The target is the bacterial ATP-dependent Clp protease adapter protein ClpS.

Target sequence: MSEVASQKQSATRTRKKSKTGEPSLYKVILLNDDYTTFDFVVSVLTGIFGKSVPEAVTITADVHHKGSGICGVFTRDIAETKVDMVTQSSKKAGFPLRCTIEKA

Starting minibinder sequence: MSENLSKEEILEEMAEEIEEIKEYREEMKKRGDVEAARKIEKLEKIAEEFYEEVKKNELDGYGALGMVKLILKSVMKIA

Predicted structure:
């Protein structure tokens, strides 16, 4: 079964040097600040991350009380896109809201 | 544009909203909807934390009141 050699891993074609068969997943994490309104954070979570309102409220409370909150878990390319969307939405709205990714 | 609510008025309104949330939680328990009751209880605790923060002057009351109102709306959709 160990067809380790040459096929295991899809995206790159290096012979078998990759030990990953599945893409790595990353958490997208919102960071607290003193200027971004709760309303805006909820709108980001529902609009960009597809959270239901109850989920968005819970995450917003986490950001406020714990300093950060997890918005979702995605492959790296998607997580980076989500971070960019948050950054652009925040700049447009005039808030300093930041988010980052962290390997899950 | 009318007059601003005092801290005490904001707390009173938050308390009324929180009491409604508790009533929904109890109703779900009576119906045996354990999952809805659990979801509502989590939101209830969040609302109570915002209430306490406003009471202790650790959080602005208007933003917190808005969140509690949003929580109640979410509870109504769960129930």
């Amino acid at each position: 079964m160990s067809e380790v050699a040459s096929q295991k891993q899809s995206a790159t074609r290096t012979r078998k040097k990759s030990k990953t068969g599945e893409p790595s997943l990353y958490k997208v994490i919102l960071l607290n600040d003193d200027y971004t309104t709760f309303d805006f954070v909820v709108s980001v979570l529902t609009g960009i991350f597809g959270k239901s309102v109850p989920e968005a409220v819970t995450i917003t409370a986490d950001v406020h009380h714990k300093g950060s909150g997890i918005c979702g878990v995605f492959t790296r390319d998607i997580a980076e896109t989500k971070v960019d969307m948050v950054t652009q939405s925040s700049k447009k709205a005039g808030f300093p809201l930041r988010c980052t990714i962290e390997k899950a | 544009m009318s007059e601003n609510l005092s801290k005490e008025e904001i707390l009173e309104e938050m308390a009324e909203e929180i009491e409604e949330i508790k009533e929904y939680r109890e109703e779900m328990k009576k119906r045996g909807d354990v999952e809805a009751a659990r979801k509502i209880e989590k939101l209830e605790k969040i609302a109570e934390e915002f209430y306490e923060e406003v009471k202790k002057n650790e959080l602005d009351g208007y933003g917190a009141l808005g969140m509690v109102k949003l929580i109640l709306k979410s509870v109504m959709k769960i129930a």

All structures and binding outcomes here are computer predictions, not measurements.

## Design 1: E49D, E53L, S74N

Introducing E49D, E53L and S74N into the starting binder gave a steep decline in predicted binding. On the binder's helix 2, E49 had rested against target H65 and hydrogen-bonded to it, while E53 had hydrogen-bonded to target H64 and H65. On helix 3, S74 had lain against target P54.

The variant could not be placed reliably on the target, so its new contacts were unknown. Aspartate has less reach than glutamate, and a leucine side chain cannot form hydrogen bonds, so losing the histidine contacts was a plausible cause. The starting binder remained the running best.

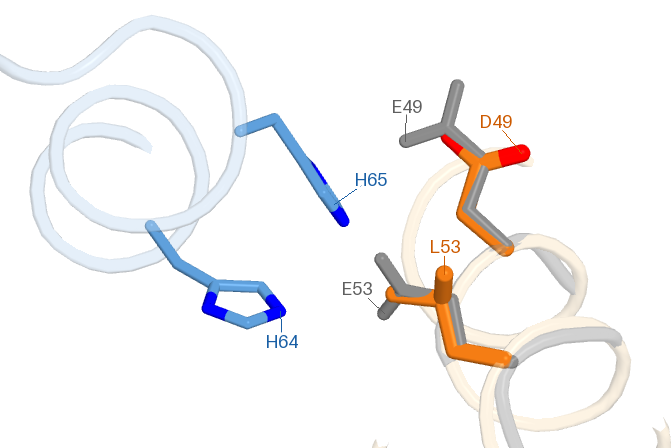
E53L and E49D laid onto the earlier pose near target H64 and H65, with old side chains gray, new ones orange and target residues blue. In every panel, a dashed line is a polar contact in that particular model; a bond that most other predictions lack is treated as absent in the text.

## Design 2: I71V

The predicted annotation for I71V was affinity-neutral. Binder I71, on helix 3, had sat against target V57, whereas valine, one carbon smaller, only grazed it. Loosening this contact apparently cost little, but the swap was not kept.

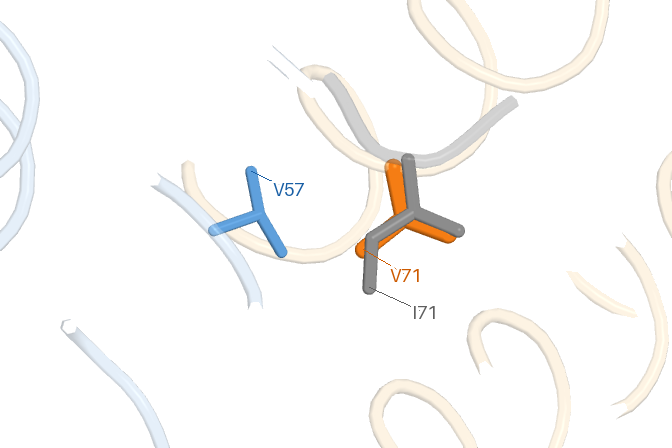
I71V beside target V57.

## Design 3: E53D, I71V, S74Q

The variant assessed here carried E53D, I71V and S74Q, and its modelled binding was far weaker than that of the running best. No dependable bound structure emerged. Because I71V had been tolerated alone, suspicion fell on the other swaps. D53 kept the negative charge but may have been too short to reach target H64 and H65, while Q74 may have crowded target P54.

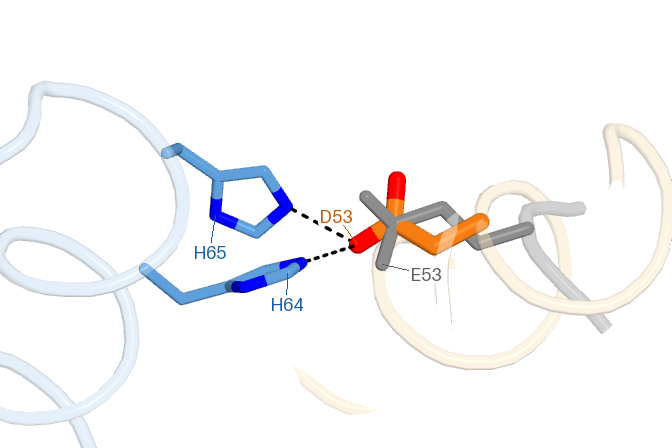
E53D with target H64 and H65.

## Design 4: E53Q, L59F, S74D

With E53Q, L59F and S74D came a large drop in predicted binding, and the binder's position on the target became uncertain. Glutamine preserved the length of E53 but removed its charge beside the target histidines. Phenylalanine enlarged L59, a binder loop residue that had leaned on target F38, and aspartate put a charge where S74 had met the nonpolar ring of target P54. Any of these could have hurt, and none was kept.

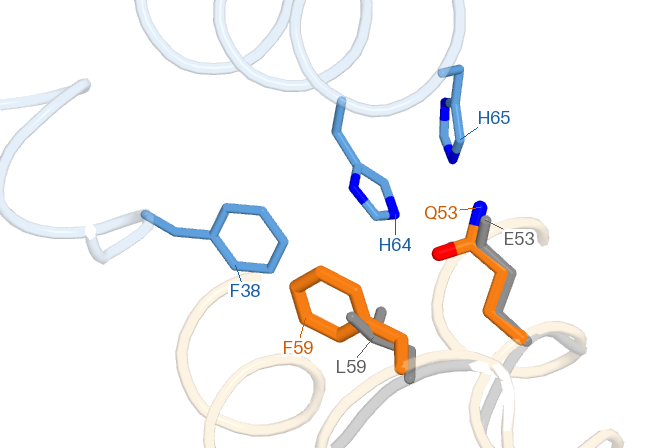
L59F and E53Q laid onto the earlier pose, with target F38, H64 and H65.

## Design 5: G66F

For G66F, the computed annotation was affinity-enhancing. Binder G66, on helix 3, had made no lasting contact with the target, whereas the new phenylalanine lay against target F38 and D39.

As the only swap, it could take the credit. Its broad aromatic ring probably covered surface that glycine had left exposed, and replacing a flexible glycine may also have steadied the helix. This design became the running best.

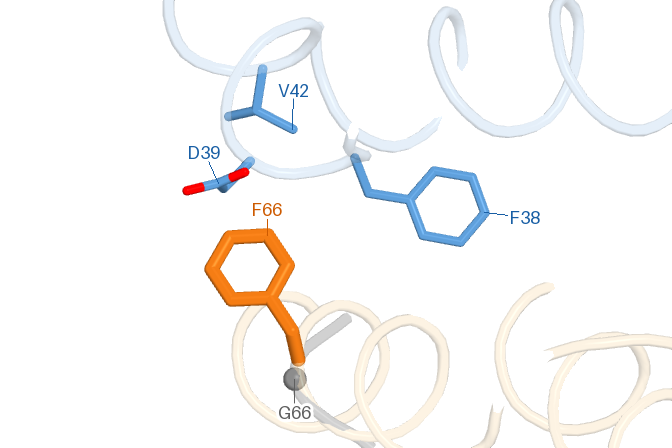
G66F with target F38, D39 and V42.

## Design 6: G63A, S74A, I78M

Next came the variant with G63A, S74A and I78M, whose predicted binding was stronger than that of the running best. All three swaps lay on binder helix 3. G63 had only brushed target F38, and alanine settled against it. A74 kept serine's contact with target P54 and added target V53. M78 reached P54, whereas I78 had lacked a consistent partner. Elsewhere, binder L43 gained contact with target V57.

Alanine favors helices and offers a small nonpolar surface, while methionine is long and flexible, so each plausibly suited this hydrophobic patch. Their contributions could not be separated. All three joined G66F in the new running best.

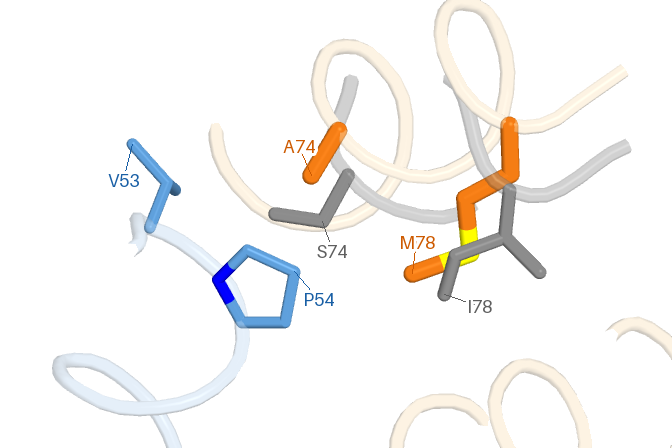
S74A and I78M beside target V53 and P54.

## Design 7: I21V, E41A, I71T

Introducing I21V, E41A and I71T produced no real shift in predicted binding. Binder positions 21, on helix 1, and 41, on helix 2, had no stable target contact before or after. T71 only skimmed target V57, which isoleucine had pressed against. Binder I46 also lost its contact with V57, and binder M78 its contact with target P54, suggesting that these were dispensable. The running best was unchanged.

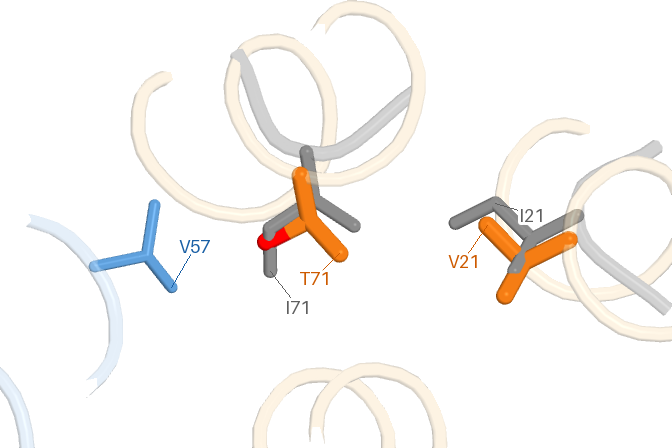
I71T and I21V, shown with target V57.

## Design 8: I46L, L59Y, A74S

The predicted annotation for I46L, L59Y and A74S was strongly affinity-reducing, and no trustworthy bound arrangement was found. Binder I46, on helix 2, had fitted against target V57, T58 and A61. Leucine is the same size but branches differently, which may have spoiled that fit. Tyrosine may have been too bulky in place of L59 beside target F38. A74S restored a polar group near target V53 and P54, but the starting binder had accommodated that serine, making it an unlikely sole cause. The swaps were dropped.

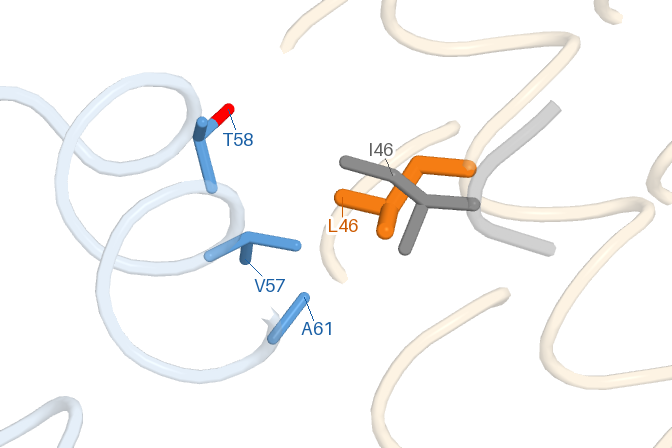
I46L with target V57, T58 and A61.

## Design 9: E49D

Here E49D was assessed alone, and its computed binding was on par with that of the running best. In the running best, binder E49 touched target H65 without the hydrogen bond seen at the start, and the shorter aspartate scarcely reached H65. This tolerance suggested that the other swaps had mattered more in design 1, although the binder had changed since then. E49 was retained.

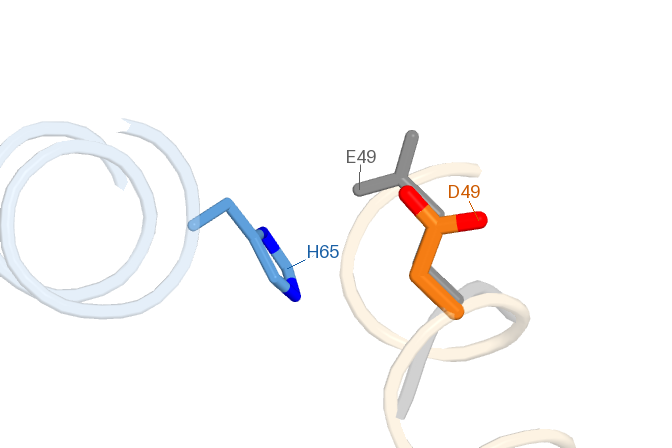
E49D beside target H65.

## Design 10: E49D, E53L, L70Y

Combining E49D, E53L and L70Y brought a sharp decline in predicted binding. The binder sat differently on the target, and neither D49 nor L53 held a steady contact, so their links to the target histidines were gone. On helix 3, L70 had nestled among target V42, V53 and V57, but tyrosine met only V53.

Since E49D alone had been neutral, the likelier causes were the lost E53 hydrogen bonds, a ring too large for the space between the valines, or both. The running best stood.

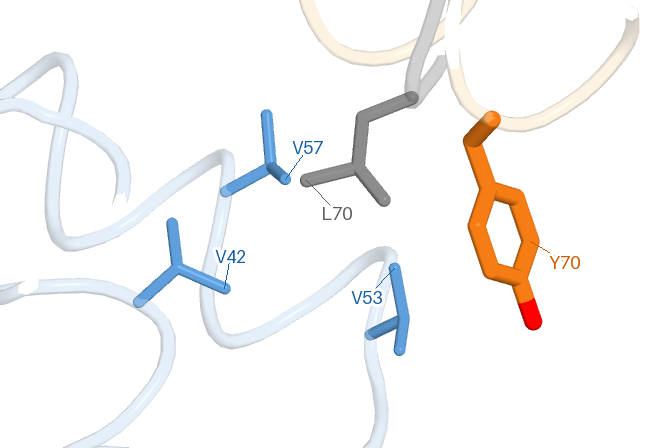
L70Y with target V42, V53 and V57.

## Design 11: E20K, E44L, M76K

For E20K, E44L and M76K, the modelled annotation was affinity-neutral. These binder positions, on helices 1, 2 and 3 respectively, made no persistent target contact with either the old or the new side chains. That probably explained why a sizeable shift toward positive charge mattered so little. None was carried forward.

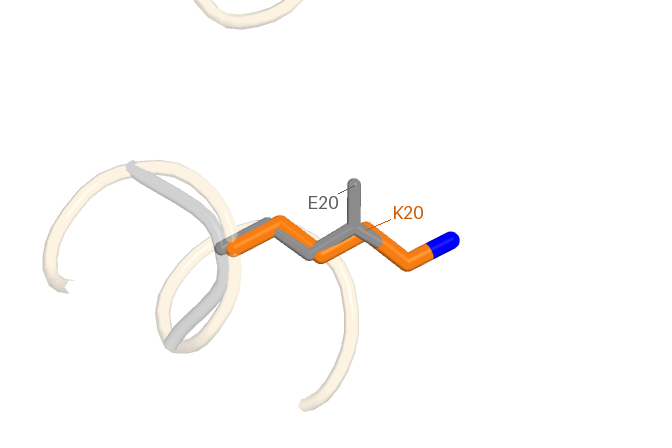
E20K, with no target residue near enough to be drawn.

## Design 12: E53S, M67T, I71L

The variant with E53S, M67T and I71L was predicted to bind far more weakly than the running best, and its placement was too uncertain to assign contacts. Binder M67, on helix 3, had reached among target F38, V42, V57 and T60. Threonine, being short, branched and polar, would probably fill that space poorly. Serine likewise lacked the reach of E53 toward the target histidines. I71L was a milder change beside target V57, but no swap was isolated and none was kept.

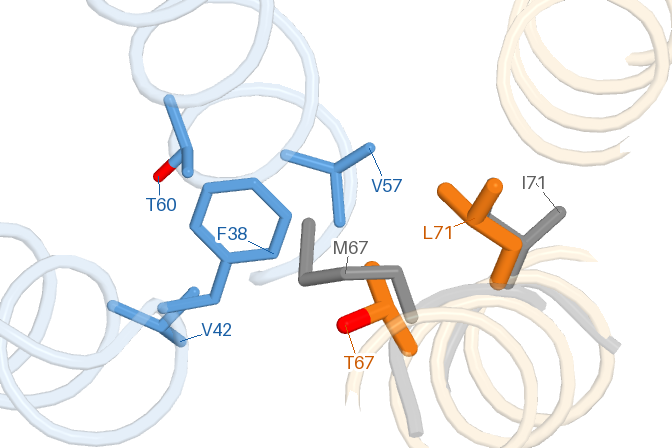
M67T and I71L laid onto the earlier pose, with target F38, V42, V57 and T60.

## Design 13: I71T

Introducing I71T alone left predicted binding about where it was. As in design 7, threonine made only glancing contact with target V57, and binder I46 lost its hold on that valine. Binder F50 meanwhile gained contact with target H65. Together with I71V, this suggested that position 71 did not need a large hydrophobic side chain. The running best kept its isoleucine.

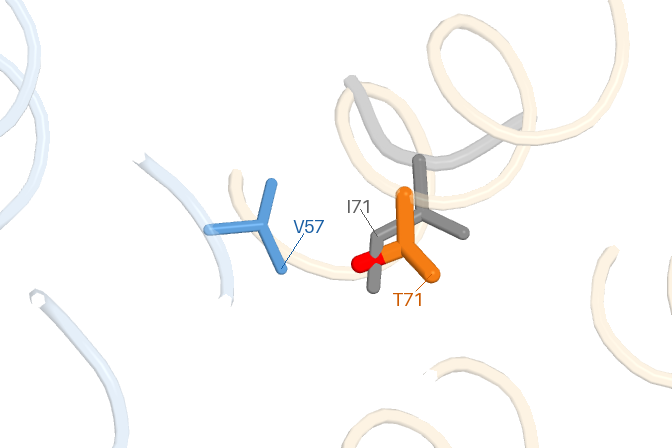
I71T beside target V57.

## Design 14: E49T, E53S, M67W

The computed annotation for E49T, E53S and M67W was severely affinity-reducing, with no reliable picture of the complex. The binder glutamates facing the target histidines both became shorter and uncharged. Tryptophan kept position 67 hydrophobic, but its rigid double ring may not have fitted where methionine had threaded between target F38, V42, V57 and T60. Both M67 swaps had come with E53S, so their own cost remained unknown. The design was set aside.

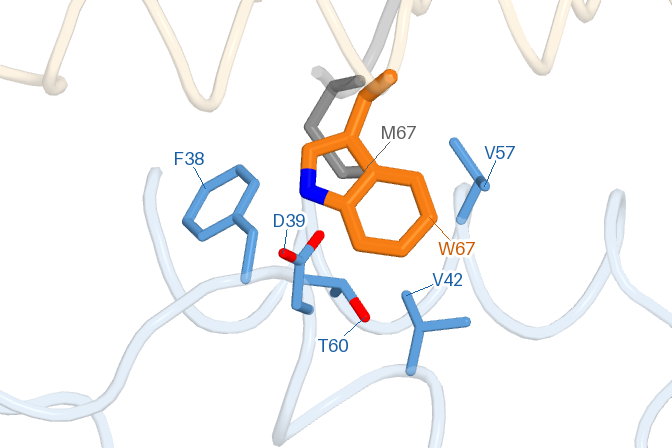
M67W with target F38, D39, V42, V57 and T60.

## Design 15: M1S, S2N, F66I

For the variant carrying M1S, S2N and F66I, expected binding was much weaker than that of the running best. The binder's first two residues had no regular target contact before or after. F66 had covered target F38 and D39, whereas isoleucine merely brushed D39. Binder A63 also lost target F38, and binder L70 lost target V42 and V53, although binder F50 gained target H65.

F66I was the likeliest cause, though it was not tested alone. A compact, branched side chain seemed a poor substitute for the flat ring, and the swaps were not kept.

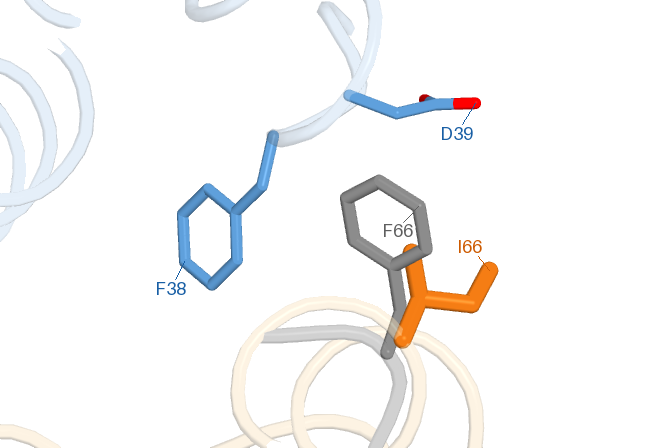
F66I with target F38 and D39.

## Design 16: F50Y, F66L, A74D

Introducing F50Y, F66L and A74D led to a large decline in predicted binding and left the bound arrangement unresolved. Binder F50, on helix 2, had rested on target F38 and A61, where tyrosine's hydroxyl may have lacked room or a partner. F66L removed the ring beside target F38, and A74D placed a charge by the nonpolar target V53 and P54. Each was a plausible contributor, and none was carried forward.

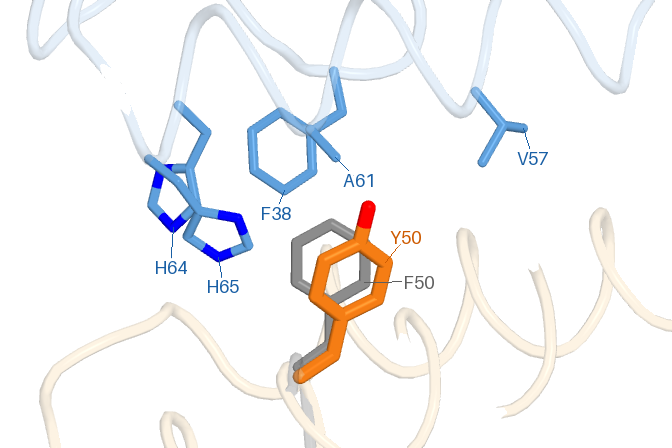
F50Y laid onto the earlier pose, with target F38, V57, A61, H64 and H65.

## The overall best

Design 6 was the best overall. It carried G63A, G66F, S74A and I78M, had a confidently modelled interface, and was predicted to bind far better than the starting binder.

Final sequence: MSENLSKEEILEEMAEEIEEIKEYREEMKKRGDVEAARKIEKLEKIAEEFYEEVKKNELDGYAALFMVKLILKAVMKMA

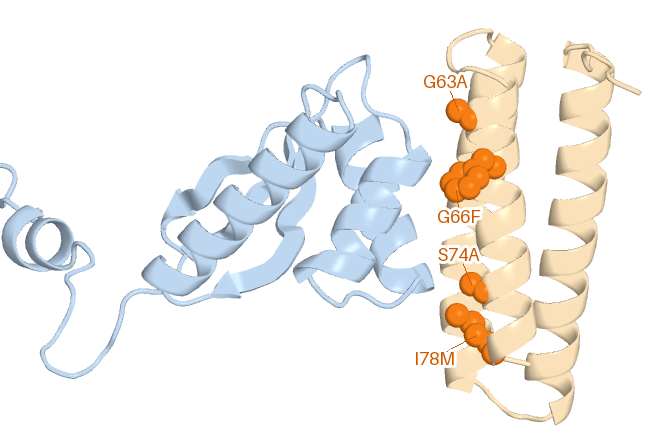
The final complex, with the target pale blue, the binder pale orange and side chains that differ from the start as orange spheres.

## What ClpS wants from a binder

The predictions favored a close-fitting nonpolar face over target F38, V42, V53, P54 and V57. On the binder, the clearest evidence supported phenylalanine at 66, which joined F50, L59 and a small A63 around target F38. Flexible M67 and aliphatic L43, I46 and L70 covered the target valines, while small A74 and long M78 met target P54. The predictions also favored keeping glutamate at binder position 53 to hydrogen-bond with target H64 and H65. Every design that replaced it fared far worse, though always alongside other swaps.

Binder positions 49 and 71 tolerated smaller side chains, and swaps away from the interface brought no evident gain. With the caution that the evidence came from combined swaps, the predictions argued against replacing E53, removing the ring at 66, reshaping I46 or M67, adding a hydroxyl to F50, putting aromatic bulk at 59 or 70, and placing a charged or larger polar residue at 74.